FliW is a bacterial flagellar assembly factor. The site considered here combines a hydrophobic surface, built largely from strands, with an acidic loop and an arginine-bearing loop near the N-terminus.

The target sequence: MPKFKTVRFGELEYNLEDIVILPDGLVGMPHLRNWLIMDMGDDNAMKWLQSLDRGDFGFPVTHPNFFLEDYGFELKADSRSRIGNTSKENLAVMIITTVHAGGDKVTGNMLAPLVIDAGTRRGLQLTLEGDFSLRQEINYFKFGLAVNGVEVENGANPDFASSTSVGRAEEGLPGRAGAEKAACEPASV

The starting design, a 67-residue minibinder: MKPDWEKITKELIEKVAKSKQVKKVLGTDDEEEVKKIMRKLYKKALKDPLAFLVLMSYFDMVLFGDN

In silico complex, binder last:
Amino acid sequence: MPKFKTVRFGELEYNLEDIVILPDGLVGMPHLRNWLIMDMGDDNAMKWLQSLDRGDFGFPVTHPNFFLEDYGFELKADSRSRIGNTSKENLAVMIITTVHAGGDKVTGNMLAPLVIDAGTRRGLQLTLEGDFSLRQEINYFKFGLAVNGVEVENGANPDFASSTSVGRAEEGLPGRAGAEKAACEPASV
Amino acid sequence: MKPDWEKITKELIEKVAKSKQVKKVLGTDDEEEVKKIMRKLYKKALKDPLAFLVLMSYFDMVLFGDN
């Protein structure tokens, strides 16, 4: 089994079939092409996207519905071809998530989502046209609590994330009215 | 993939408990109190994405920040 040394997680052992390829890398980092998606398990929708090209580089990725209820966009034919996507059911959409100021503020880059085809395990970071936020604040009520310093409570707010369908996005327009169902979970990547 | 989060977290919590910056943020000099707080946060993080993000931010303080 191949091994890769990371700063956060030590030496990871992984299978070649776990690798996700971003043939164009990330915006500003086109050479970081090999990635692992690490998840907390079935009970937590959060995932970690870890570079296999730089052991110190990785970040959390979160389902779009934690930020906006009606998030959607059109995946253009060039992009579908680039990642080998032939079916909407194979697409996973993930939002690069940033924790600011010691956990007081959490934002996601809704302007530049990651889209990954679960079958081909190839993906792209898009740059959308439209009125999308580079730093969309997370919906704290859907996420539960914010740990401000020392307190972590065993309660969830009324959590709409598990009851809300991203597939209510309308079709035909870049951005809000995409024909694609935005989902992190339906495709296992 | 699913890494061994329990092992990873255990090792990182030991480092966090020794961090002067973390102790200042949490308002305690007691390493065992820091560990207790981090373990509680880890248990929450198994089901709560925000708790996971906060936990990782504490880990980043010791891995990439000035201690």

All structures and binding effects here were inferred by computation, and none was observed in an experiment.

At the outset, the binder's Met1 made backbone hydrogen bonds with FliW's Ile37 and Asp39, while its fourth helix, from Pro49 to Phe64, lay across the hydrophobic surface. Each step made two swaps in the current lead, meaning the best binder so far.

## Step 1: Positions 2 and 63

With Lys2 to Gln and Leu63 to Pro, predicted affinity fell relative to the starting design. Lys2 had only grazed FliW's Asp39 and Gly41, whereas Leu63 had rested against its Val7 and Arg8. The variant could not be placed reliably. Proline may have distorted the fourth helix, though the two swaps were not separated.

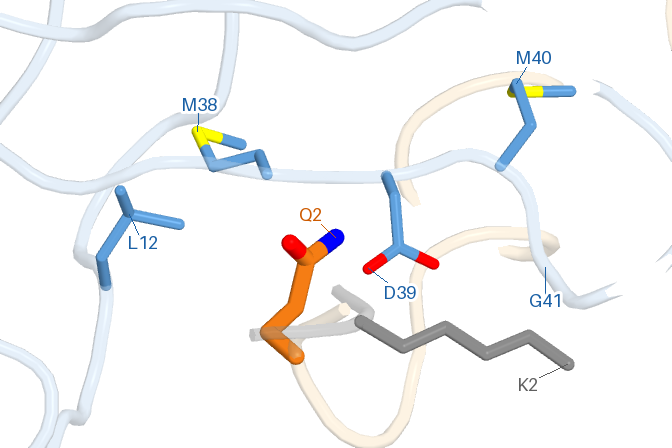
Lys2 to Gln, overlaid on the earlier pose, with the old side chain gray, the new one orange and target residues, including Asp39 and Gly41, blue. These views use one predicted model apiece and draw its polar contacts as dashes; the text goes by what most predictions agree on, which may be fewer bonds.

## Step 2: Positions 1 and 5

The computed effect of Met1 to Lys and Trp5 to Val on binding was negative. Met1 had touched FliW's Leu36 and Met38, and Trp5 had covered its Phe9 and Met40 while hydrogen bonding to its Asp39 backbone. No dependable pose emerged, plausibly because a charge and a much smaller side chain suited these greasy contacts poorly.

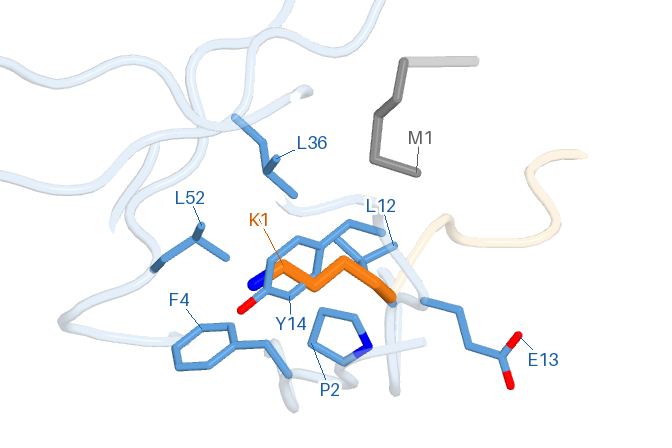
Met1 to Lys, overlaid on the earlier pose, near FliW's Tyr14 and Leu36.

## Step 3: Positions 54 and 60

Compared with the current lead, the binder carrying Val54 to Glu and Asp60 to Lys lost predicted affinity. Val54 had no steady partner, but Asp60 had formed a salt bridge with FliW's Arg8. Lysine would set like charges side by side, a reasonable explanation, although the new pose was uncertain.

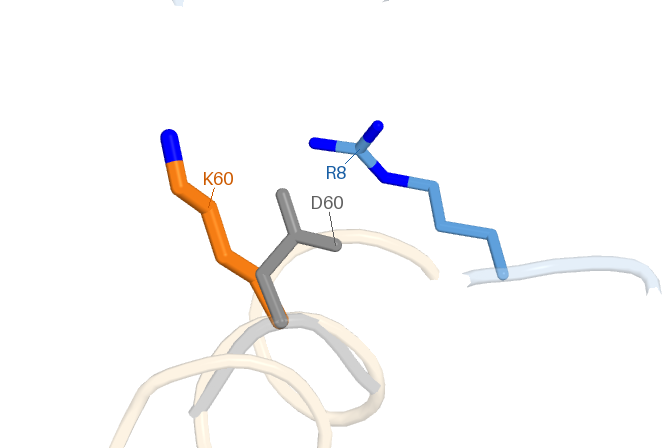
Asp60 to Lys, overlaid on the earlier pose, beside FliW's Arg8.

## Step 4: Positions 49 and 63

For Pro49 to Asp with Leu63 to Phe, the computed verdict was detrimental. Pro49 had nestled against FliW's Asn44, Met46 and Phe143, and Leu63 against its Val7 and Arg8. The variant found no convincing placement. Either a carboxylate in mostly nonpolar surroundings or the bulkier ring could have been responsible.

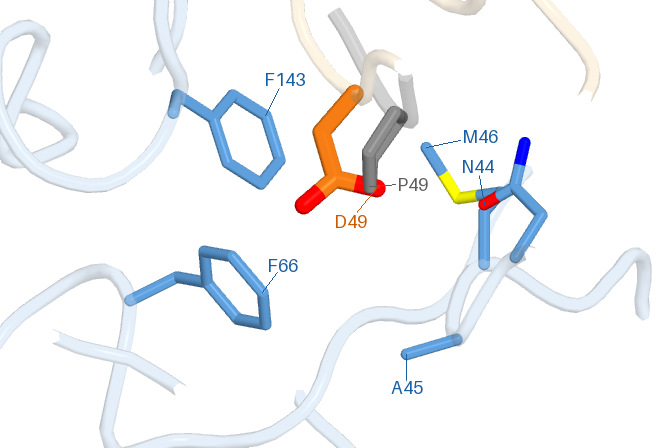
Pro49 to Asp, overlaid on the earlier pose, near FliW's Asn44, Met46 and Phe143.

## Step 5: Positions 18 and 54

For Lys18 to Glu with Val54 to Ile, modelled binding came out roughly level with the current lead. Position 18 had no steady target contact with either charge, and Ile54 merely brushed FliW's Gly103. Neither swap was kept.

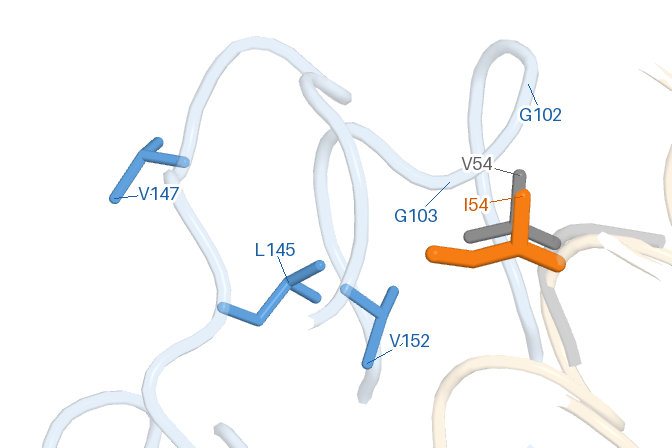
Val54 to Ile near FliW's Gly102 and Gly103.

## Step 6: Positions 45 and 50

The variant with Ala45 to Gln and Leu50 to Lys showed reduced predicted binding. The backbone of Ala45 had hydrogen bonded to FliW's Asn44, and Leu50 had leaned on its Phe143. Lysine may have been a poorer partner for that ring, but there was no trustworthy pose to check. The starting design remained the lead.

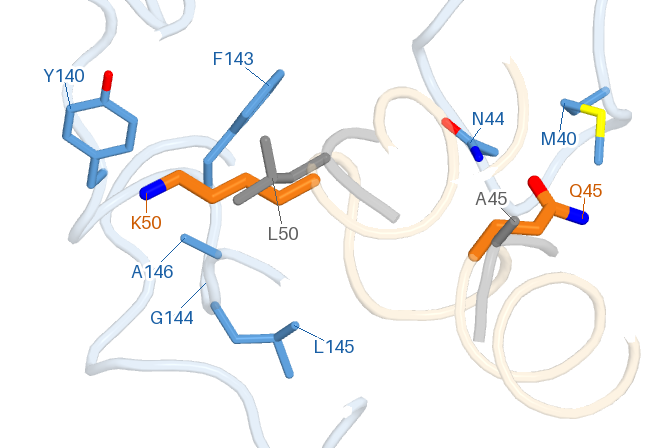
Leu50 to Lys and Ala45 to Gln, overlaid on the earlier pose, near FliW's Asn44 and Phe143.

## Step 7: Positions 48 and 52

With Asp48 to Asn and Phe52 to Tyr, expected affinity fell. Asp48 had lightly touched FliW's Asn44, while Phe52 had sat among its Met40, Met46 and Trp48. The new arrangement was unresolved. One possibility is that tyrosine's hydroxyl gave up water there without finding a hydrogen bond in return.

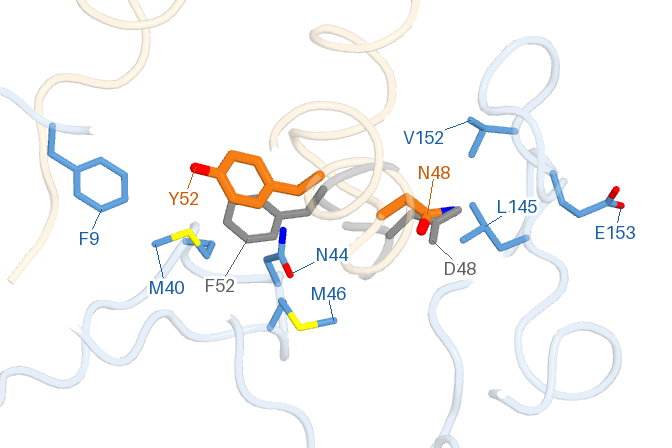
Phe52 to Tyr and Asp48 to Asn near FliW's Met40, Asn44 and Met46.

## Step 8: Positions 4 and 50

The effect of Asp4 to Asn and Leu50 to Tyr on predicted binding was strongly positive. Position 4 made no steady contact before or after. Tyr50 retained leucine's contact with FliW's Phe143, reached its Val106 and hydrogen bonded to its Gly103 backbone. A broad ring with a polar tip therefore seemed the likelier source of the gain. Both swaps were carried forward.

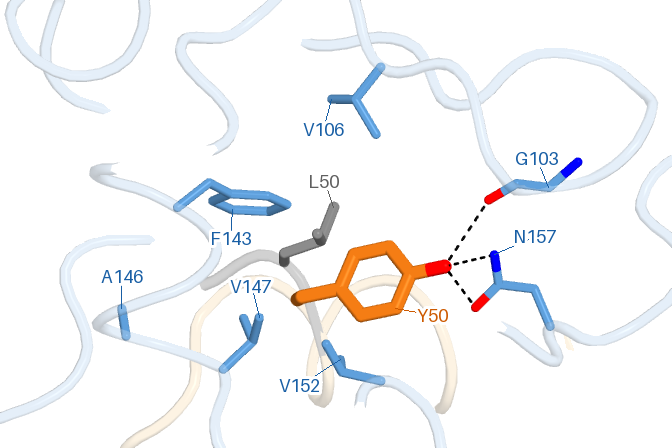
Leu50 to Tyr near FliW's Gly103, Val106 and Phe143.

## Step 9: Positions 41 and 50

Against the current lead, the binder carrying Leu41 to Met and Tyr50 to Arg lost computed affinity. Position 41 gave up a faint contact with FliW's Glu151. Arg50 still met the target's Phe143, but not its Val106 or Gly103, suggesting that length could not replace the ring. The binder also shifted, losing the backbone hydrogen bond from its Asp48 to FliW's Asn44.

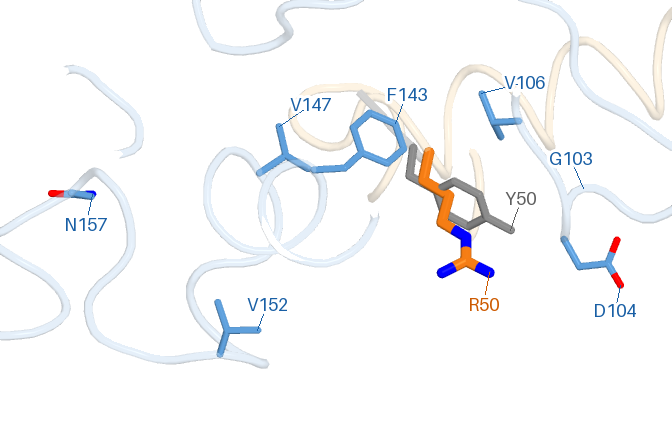
Tyr50 to Arg near FliW's Gly103, Val106 and Phe143.

## Step 10: Positions 41 and 45

For Leu41 to Tyr with Ala45 to Tyr, the computed verdict was severely detrimental. Leu41 had only skimmed FliW's Glu151, but Ala45 had been close enough to bond to its Asn44 through the backbone. No reliable complex was obtained, perhaps because two large rings crowded the third helix or its approach to the target.

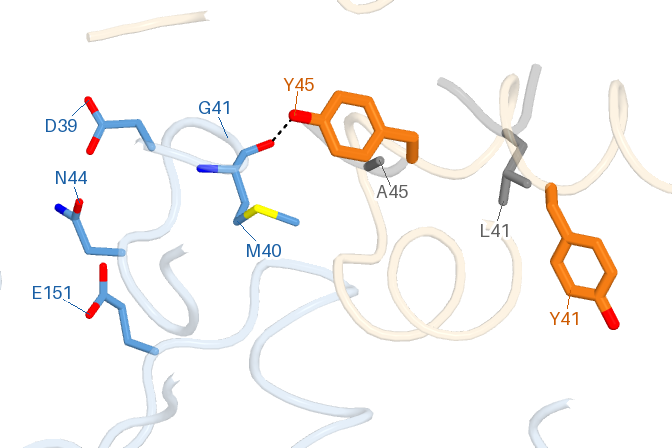
Ala45 to Tyr and Leu41 to Tyr near FliW's Met40, Asn44 and Glu151.

## Step 11: Positions 41 and 49

For Leu41 to Phe with Pro49 to Ser, the result was a large loss in modelled binding. Phe41 had no steady partner. Ser49 kept proline's contacts with FliW's Met46 and Phe143, lost Ala146, and added hydrogen bonds to Asn44 and the Met46 backbone. But the binder moved, parting its Tyr42 from FliW's Met40 and breaking its Asp48 backbone bond to Asn44. The new hydrogen bonds apparently did not compensate.

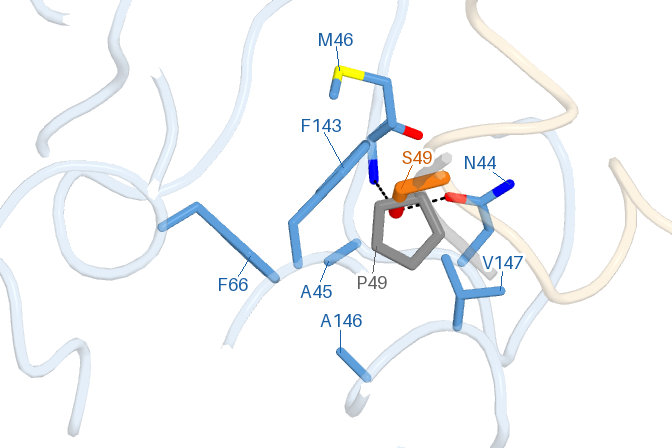
Pro49 to Ser near FliW's Asn44, Met46 and Phe143.

## Step 12: Positions 2 and 57

The variant with Lys2 to Arg and Ser57 to His showed improved predicted binding. Where lysine had hardly engaged the acidic loop, Arg2 lay against FliW's Gly41 and formed salt bridges with its Asp39 and Asp42, as suits a broad guanidinium group. His57 reached the target's Val99 and Gly103, which serine had not, and the binder's Pro49 picked up FliW's Phe66. Either swap could have helped, and both joined the lead.

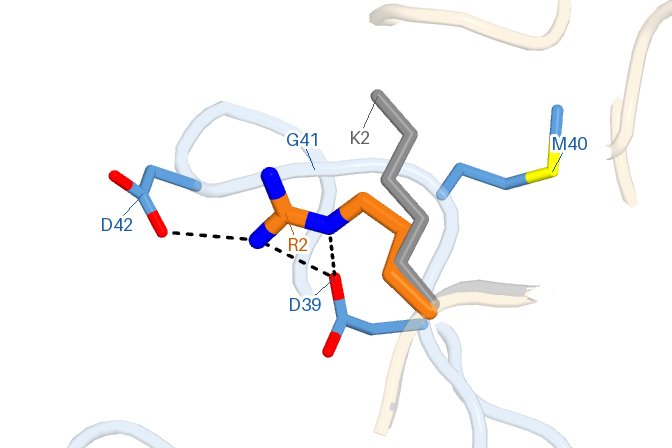
Lys2 to Arg near FliW's Asp39, Gly41 and Asp42.

## Step 13: Positions 50 and 57

With Tyr50 to Leu and His57 to Ser, predicted affinity fell sharply. In the current lead, Tyr50 bonded to FliW's Gly103 backbone and touched its Val106, Phe143, Leu145, Val147 and Phe160. Leucine kept only Leu145. Ser57 held no steady contact, and Pro49 lost the target's Phe66, so both smaller side chains seemed to leave useful surface uncovered.

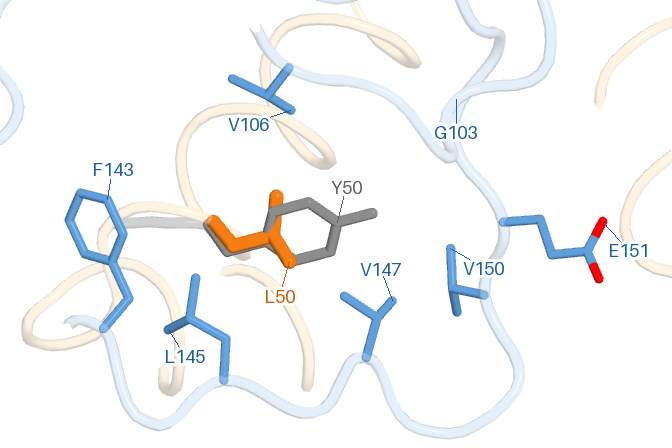
Tyr50 to Leu near FliW's Gly103, Phe143 and Leu145.

## Step 14: Positions 2 and 50

The computed effect of Arg2 to Lys and Tyr50 to Leu on binding was strongly negative. Lys2 lost the salt bridges despite keeping the charge. Leu50 settled against FliW's Ile138, Tyr140 and Phe143 without the Gly103 hydrogen bond, and the binder's Asp48 lost its bond to Asn44. This again pointed to tyrosine's value, though it was never changed alone.

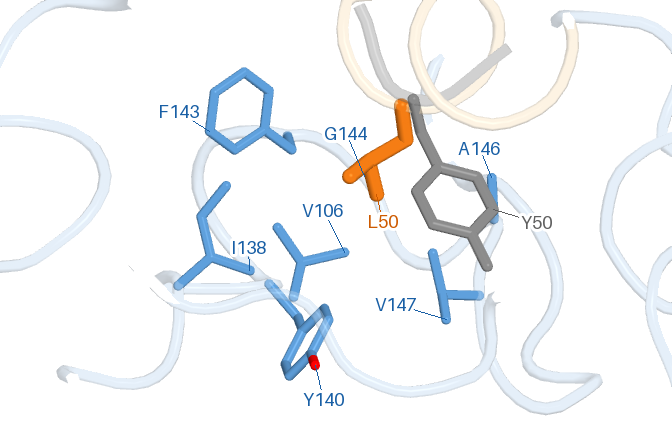
Tyr50 to Leu near FliW's Ile138, Tyr140 and Phe143.

## Step 15: Positions 9 and 54

Compared with the current lead, the binder carrying Thr9 to Val and Val54 to Ala gained predicted affinity. Neither position had held a steady contact, and Val9 still had none, but Ala54 met FliW's Phe143 in a shifted pose. The binder's Lys47 gained the target's Asp43, Tyr50 traded the target's Val106 for Phe66 and Ile138, and Pro49 left Asn44. The smaller alanine may have allowed this resettling, although valine could have acted within the binder's fold. Both swaps were kept.

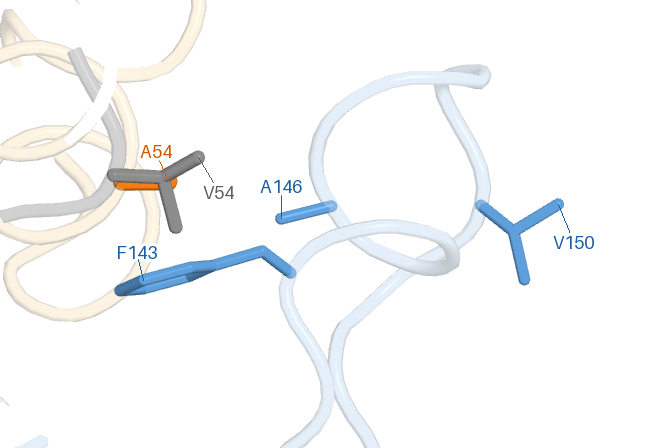
Val54 to Ala near FliW's Phe143, Ala146 and Val150.

## Step 16: Positions 2 and 12

For Arg2 to Lys with Leu12 to Lys, the computed verdict was heavily detrimental. Arg2 had bridged FliW's Asp39 and Asp42, while Leu12 had just brushed its Arg8. The variant had no credible pose. Since earlier designs had docked with Lys2, Lys12 probably contributed, perhaps by repelling Arg8 or disturbing the binder's own packing.

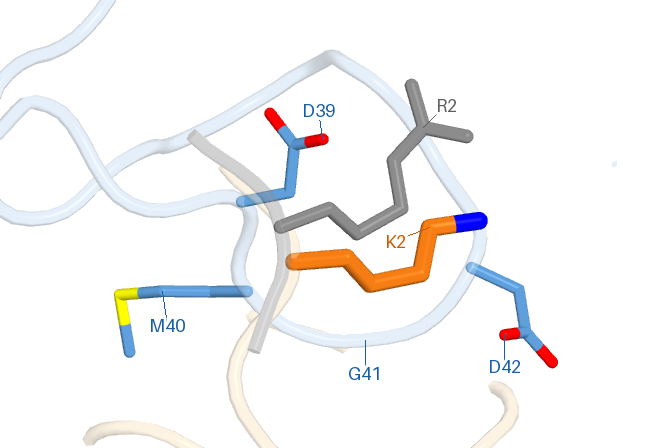
Arg2 to Lys near FliW's Asp39 and Asp42.

## Step 17: Positions 53 and 60

For Leu53 to Asn with Asp60 to Glu, modelled binding came out far below the current lead. Leu53 had been surrounded by FliW's Met46, Pro60, Phe66, Thr97, Val99 and Val106, and Asp60 had paired with its Arg8. The new placement was uncertain. Glutamate preserved the charge, so the stronger suspect was a polar amide in that hydrophobic pocket.

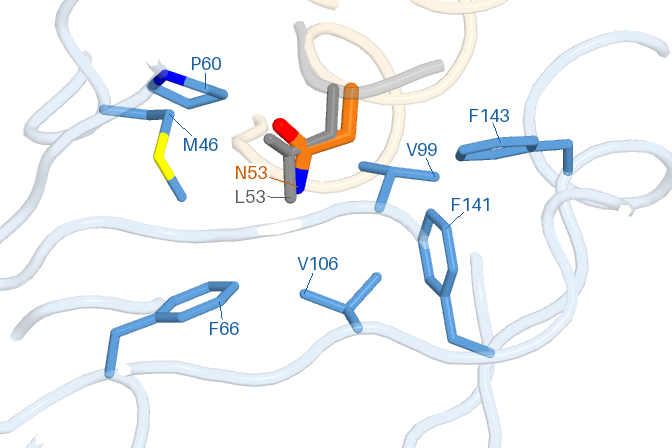
Leu53 to Asn, overlaid on the earlier pose, among FliW's Met46, Pro60, Phe66 and Val99.

## Step 18: Positions 53 and 64

The variant with Leu53 to Glu and Phe64 to Lys showed greatly reduced predicted binding. Charges replaced both the pocket leucine and a ring that had lain on FliW's Val7, Arg8 and Asp56, and no dependable pose remained. Burying glutamate was probably costly, though losing the ring may also have mattered.

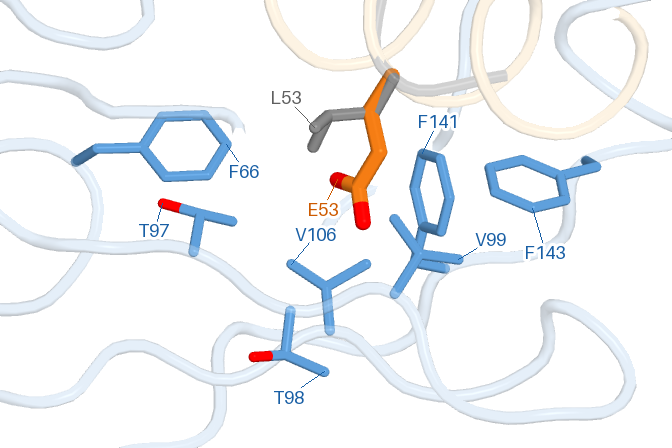
Leu53 to Glu, overlaid on the earlier pose, among FliW's Phe66, Thr97, Val99 and Val106.

## The final design

The best design was the lead from step 15, predicted to bind far better than the start. It carried Lys2 to Arg, Asp4 to Asn, Thr9 to Val, Leu50 to Tyr, Val54 to Ala and Ser57 to His.

Its sequence: MRPNWEKIVKELIEKVAKSKQVKKVLGTDDEEEVKKIMRKLYKKALKDPYAFLALMHYFDMVLFGDN

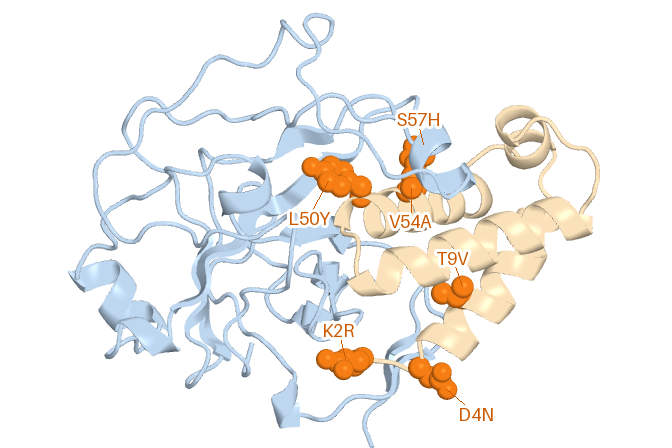
The whole final complex, with FliW pale blue, the binder pale orange and side chains that differ from the start as orange spheres.

## What FliW wants from a binder

The predictions favored a hydrophobic face on the binder's fourth helix: Leu53 in the pocket around FliW's Pro60 and Val99, Phe52 and Met56 against its Trp48, and Pro49 against its Met46 and Phe66. At position 50, designs with tyrosine outperformed those with leucine or arginine. That ring ended up on FliW's Phe66, Ile138 and Val152 without its earlier hydrogen bond, so its packing may have mattered most. A small alanine at 54 and a histidine at 57 accompanied further gains.

Around this core, the favored design matched charges, with Arg2 facing FliW's Asp39 and Asp42, and Asp60 facing its Arg8. It also kept nonpolar anchors at both ends, Met1 and Trp5 by the target's Met38, and Leu63 and Phe64 by its Val7.

Because swaps came in pairs, each warning remains an inference. The predictions argued against polar or charged replacements for the hydrophobic anchors, especially Leu53, and against lysine at 12 or 60, proline at 63 and large rings at 41 and 45.